# Minibinder substitutions against a putative sensory transduction regulator from Oceanicella actignis

Target sequence (possibly one domain of the protein): MKHLRAAALAAAVALAPLGGAGAANVEADNPWRIAQILQKEGYKAELGVTSKGAPKIESAAEGKKFTVFFYGCANGQDCKSIQFSSGFRNKSPITAAKVNEWNLGKRFARAVSTDKGDAFLRMDVNMKNGGVSQATFENSLALWSLLLADFKRHIGWR

Starting binder, 65 residues: VDPNFVKLGMPFLEKILKYIASGGKADTANDAGDPDADKPDLSKEERLANMLKNFAHFLKELAKQ

The predicted pose of the binder on its target:
Amino acid sequence: MKHLRAAALAAAVALAPLGGAGAANVEADNPWRIAQILQKEGYKAELGVTSKGAPKIESAAEGKKFTVFFYGCANGQDCKSIQFSSGFRNKSPITAAKVNEWNLGKRFARAVSTDKGDAFLRMDVNMKNGGVSQATFENSLALWSLLLADFKRHIGWR
Amino acid sequence: VDPNFVKLGMPFLEKILKYIASGGKADTANDAGDPDADKPDLSKEERLANMLKNFAHFLKELAKQ
Repeated sequence: MKHLRAAALAAAVALAPLGGAGAANVEADNPWRIAQILQKEGYKAELGVTSKGAPKIESAAEGKKFTVFFYGCANGQDCKSIQFSSGFRNKSPITAAKVNEWNLGKRFARAVSTDKGDAFLRMDVNMKNGGVSQATFENSLALWSLLLADFKRHIGWR
Repeated sequence: VDPNFVKLGMPFLEKILKYIASGGKADTANDAGDPDADKPDLSKEERLANMLKNFAHFLKELAKQ
């Protein structure tokens, strides 16, 4: 009896270290590693540079294109934070009231509307002072994908 | 050949070569969401320099593996 319980606990302990612990932190100063993690997690990743000189990564999730923008950069290098961003245009304008309804009921990703009836969904990740763990970044990426799908439904995007 | 070079490095190098061949014409279609869109654009030469620095950074990271 006692030996069977000890064996079960040993098996549970042997499985516990399967988490993402031990990998180096993810920092905004390394857009190439962020792109590699996107690819590892099954997302396309195309590195680029914006017309302002900062890195960017173009990707997609849930049938919707999105961009990872990089901020706090010095001459396009040593960036401090990222933002997941996706733009939306419907046949009917997306109203400020519609995006405010989202913002009242949702956390992590904020929505904005434009004068032209477009919307953006945005989620920032602060990576200043040593970045975030790889597990936290992967969780943020998965969360972004879920929120992207939810926002598509919220605004009726096709 | 390194899979990361094939998956990430080669497409970015192709992007650099296309930028040079077009005389500095960029695909900015997906940049509309950038909160910094109101800041002045870099010159064609400055943007190319930042692309080359980013690619050099990639090669340095690849060499660490």

The target site includes a helix bearing W32, A35, Q36 and Q39, a stretch from E46 to K56 that turns at S51 and K52, and strand residues F69, Y71 and R122. The binder meets it with two helices and the long loop between them. All structures and binding outcomes here are computational predictions, and none has been measured.

Round 1. F12H ranks far worse than the starting design, which remains the current lead. F12, on binder helix 1, lies against target W32, L47, G48 and V49. Histidine yields no reliable pose, so its contacts cannot be read, but a polar ring is probably a poor match for this largely nonpolar patch.

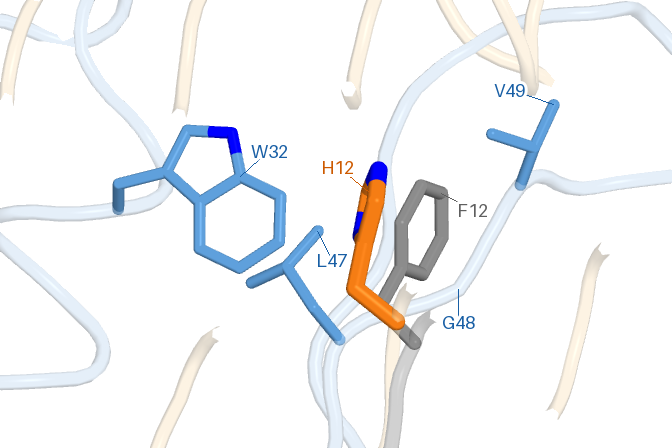
F12H laid onto the earlier design's pose, with the old side chain gray, the new one orange and target W32, L47, G48 and V49 blue. Dashes in these pictures mark polar contacts in a single prediction; some don't hold up in repeat predictions, and the text doesn't count them.

Round 2. F12M also ranks far worse and is dropped. Of phenylalanine's four target partners, methionine keeps only L47, and binder N4, K15 and E61 each lose a contact too. Being hydrophobic is apparently not sufficient at this position.

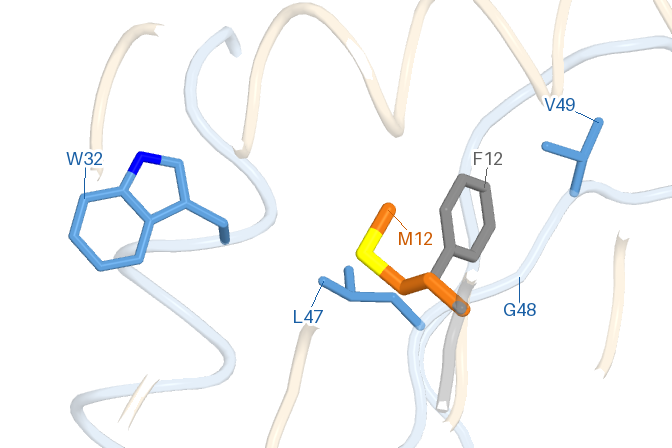
F12M with target W32, L47, G48 and V49.

Round 3. L8V ranks worse, so leucine stays. From binder helix 1, L8 reaches W32, A35, Q36 and Q39 along the target helix. The shorter valine holds the first two but misses both glutamines, which suggests that reach matters here.

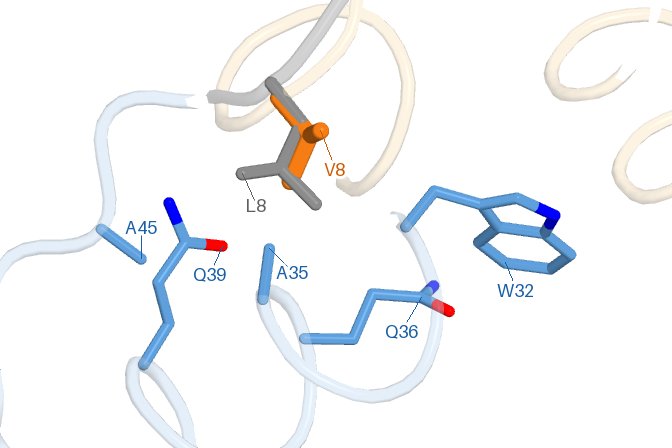
L8V with target W32, A35, Q36, Q39 and A45.

Round 4. With E61R, the design ranks far worse and is set aside. This helix 2 position touches target N30 before and after, while binder H57 loses its own contact with that residue. So small a change hardly explains the drop, though a positive charge near target R33 may be unfavorable.

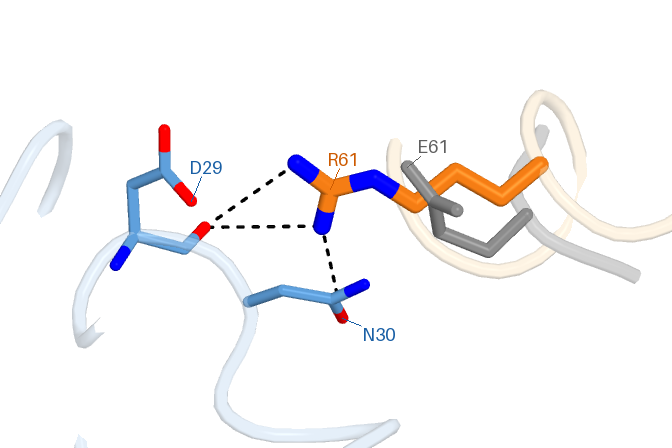
E61R with target D29 and N30.

Round 5. L42V ranks better and becomes the current lead. This binder loop residue keeps its backbone hydrogen bond to target S51 and its packing on K52, but no longer touches G53. Elsewhere, binder K53 gains a contact with target Q77. Valine's β-branched side chain may favor an extended backbone that pairs well with S51, although the contacts alone do not account for the gain.

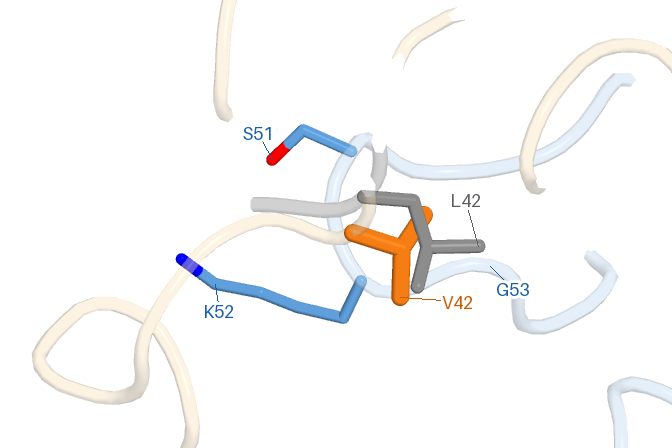
L42V with target S51, K52 and G53.

Round 6. N54L ranks better again and joins V42 in the current lead. On binder helix 2, asparagine both packs against target W32 and hydrogen-bonds to it. Leucine gives up the side-chain bond, keeps the backbone one and adds packing on target P31. Binder F5 also comes into contact with target W32 and Q36. A nonpolar side chain probably suits the proline and tryptophan rings better than an amide does.

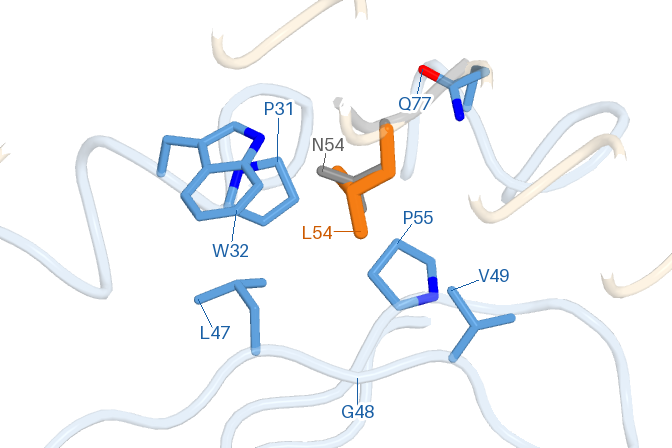
N54L with target P31, W32, L47, V49 and P55.

Round 7. F12L ranks about level with the current lead and is not kept. Leucine touches only target W32, losing L47, G48 and V49, while binder L54 now reaches target L47. That neighbor may cover part of the gap. Methionine was tried before V42 and L54 were present, so the contrast could reflect the background as well as the side chain.

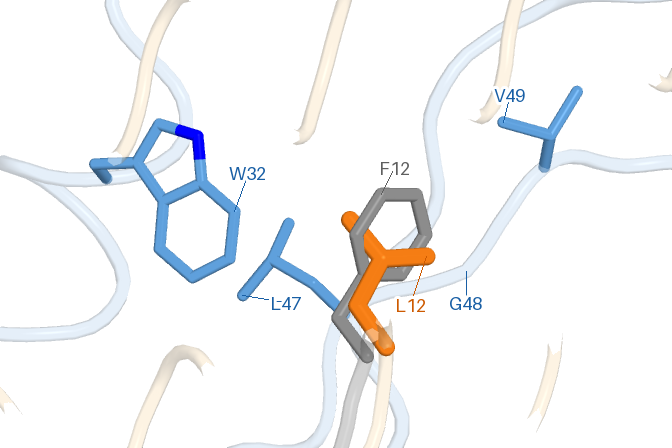
F12L with target W32, L47, G48 and V49.

Round 8. E61Y leaves the ranking essentially unchanged, and E61 stays. In the current lead, the glutamate hydrogen-bonds to target N30. Tyrosine instead spreads over target N30, W32, R33 and Q36 and hydrogen-bonds to Q36, but binder F5 loses its contacts with W32 and Q36. The gains and losses may cancel. Evidently this design does not need a negative charge at 61.

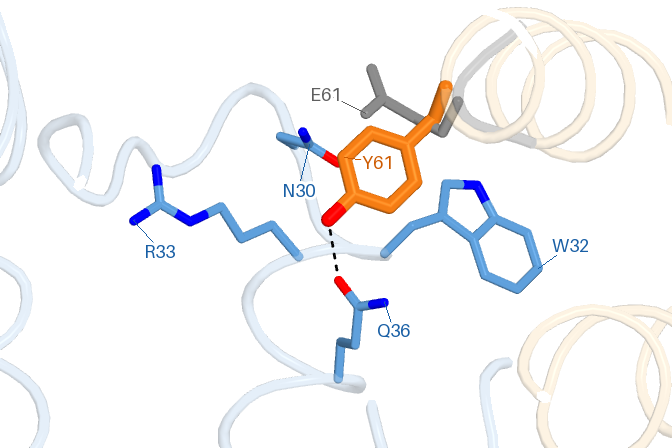
E61Y with target N30, W32, R33 and Q36.

Round 9. F5L makes no real difference and is not adopted. Leucine at this helix 1 position rests on target W32 and Q36 just as phenylalanine does, so the contact seems not to require an aromatic ring.

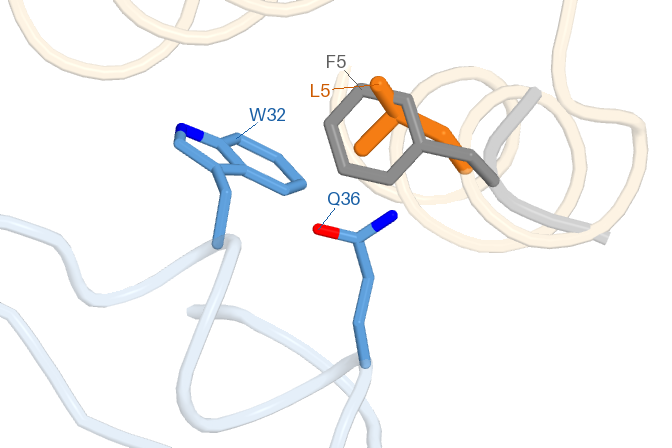
F5L with target W32 and Q36.

Round 10. F12Y ranks on a par with the current lead, which keeps F12. Tyrosine retains target W32, L47 and G48 and loses only V49. Its six-membered ring probably preserves most of the nonpolar packing, with the hydroxyl adding no hydrogen bond to the target.

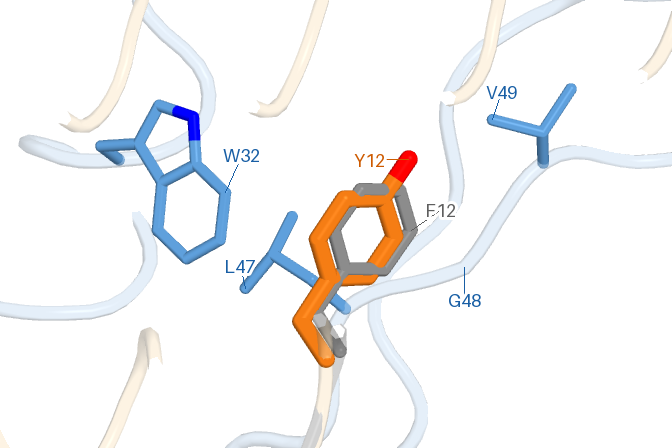
F12Y with target W32, L47, G48 and V49.

Round 11. D41P ranks about the same and is left out. In the binder loop, D41 hydrogen-bonds to target S51 and forms a salt bridge with K52. Proline loses both interactions and merely packs on S51. They may be worth little in competition with water, or proline's rigidity may compensate.

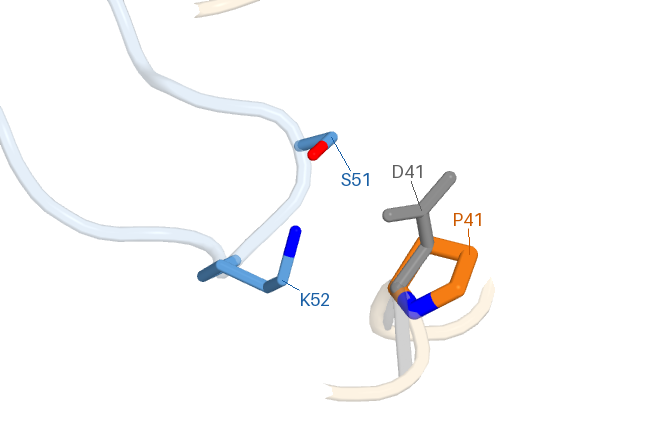
D41P with target S51 and K52.

Round 12. The ranking holds steady with K39A, which is not carried forward. Binder K39, also in the loop, hydrogen-bonds to target K52 through its backbone. Alanine keeps that bond and packs lightly on K52, so the lysine side chain appears dispensable.

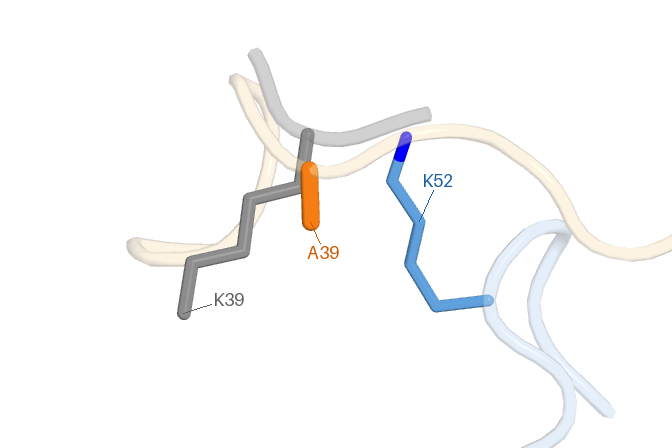
K39A with target K52.

Round 13. H57E ranks neither better nor worse, and histidine is retained. H57 on binder helix 2 lies against target N30 and W32, whereas glutamate only grazes W32 and Q77. Binder N4 gains a backbone hydrogen bond to target Q39. Either that offsets the loss or the histidine's packing contributes little.

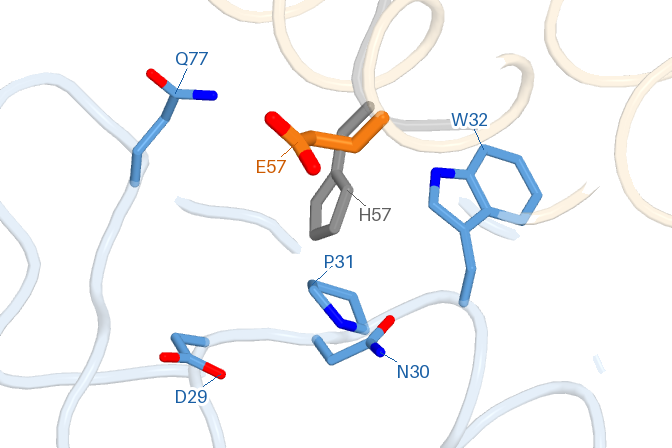
H57E with target N30, W32 and Q77.

Round 14. A37V ranks much the same, so the current lead stands. The backbone hydrogen bond from this loop position to target K52 disappears, leaving valine only a glancing contact, while binder D36 picks up target Y71. The loop seems able to spare this one bond.

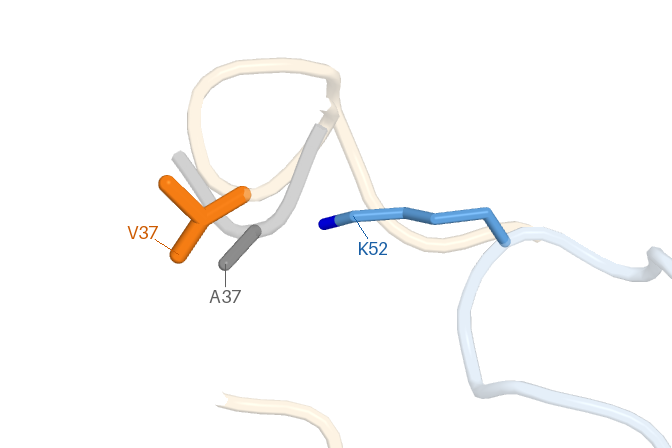
A37V with target K52.

Round 15. K39Q brings no appreciable change and is not kept. Glutamine preserves the backbone hydrogen bond to target K52, as alanine does. Three quite different side chains ranking alike suggests that this position works through its main chain.

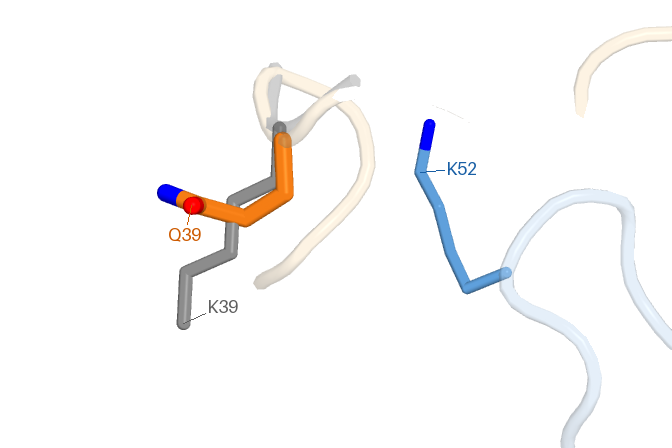
K39Q with target K52.

Round 16. L54M roughly ties with the current lead, and leucine remains. Methionine keeps the packing on target P31 and W32 and the backbone hydrogen bond to W32, and extends to L47 and P55. The extra reach earns nothing, so nonpolar cover of P31 and W32 may be what counts.

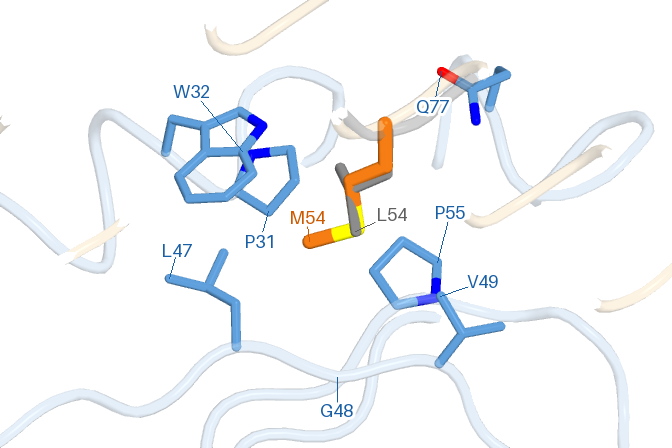
L54M with target P31, W32, L47 and P55.

Round 17. With D41Q the ranking stays about where it is, and aspartate is kept. Glutamine packs on target S51 without the hydrogen bond or the K52 salt bridge, while binder G33 gains a backbone hydrogen bond to target S85. Since a flexible residue does as well as proline, the simpler inference is that aspartate's polar contacts add little.

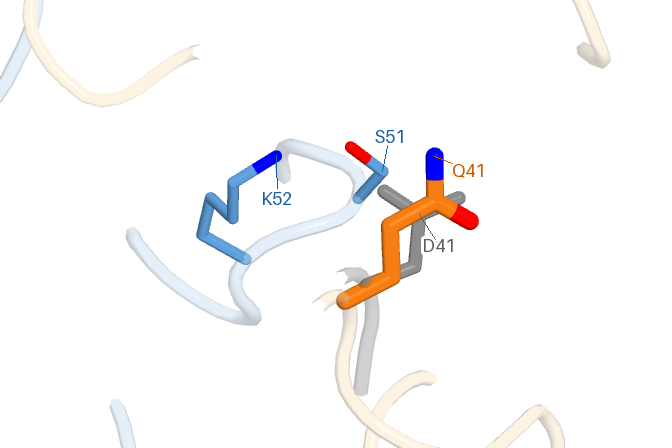
D41Q with target S51 and K52.

Round 18. D41H also ranks about even and is not adopted. Histidine keeps a hydrogen bond to target S51 and packs on S51 and K52, but forms no salt bridge. With or without the hydrogen bond, all the residues tried at 41 fare alike.

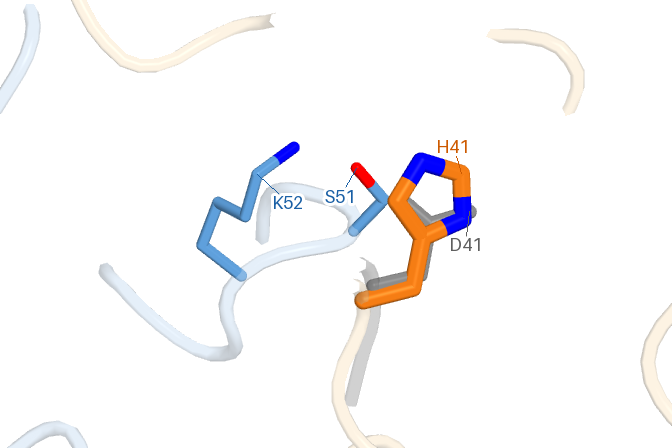
D41H with target S51 and K52.

The best design overall carries L42V/N54L. It ranks far better than the start and has a confidently predicted interface.

Final sequence: VDPNFVKLGMPFLEKILKYIASGGKADTANDAGDPDADKPDVSKEERLANMLKLFAHFLKELAKQ

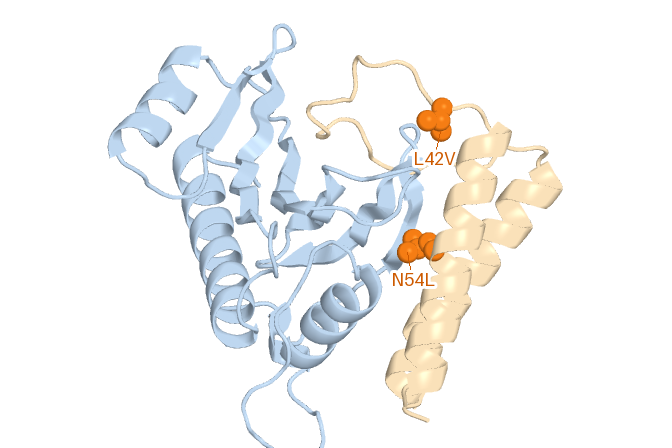
The final complex, with the target pale blue, the binder pale orange and the side chains that differ from the start shown as orange spheres.

The predictions favor a binder that surrounds target W32 and the neighboring L47 to V49 strand with nonpolar side chains. Binder position 8 needs reach along the target helix, which leucine supplies better than valine. Position 54 prefers leucine or methionine to asparagine. Phenylalanine at 12 covers its patch most fully, with tyrosine and leucine ranking equally in the improved design, and either phenylalanine or leucine serves at 5. Binder M51 and F58 complete this surface but were not varied.

At the target's S51 to G53 turn, the predictions favor valine over leucine at binder 42, with its backbone paired to S51. Binder positions 37, 39, 41 and 57 tolerate the substitutions tried, and the salt bridge to target K52 appears optional. The salt bridges from binder K15 to target E46 and from binder D31 to target K56 persist in the final model, but their worth is untested. The changes to avoid, each ranked on the starting design, are histidine or methionine at 12, valine at 8 and arginine at 61, where glutamate or tyrosine is acceptable.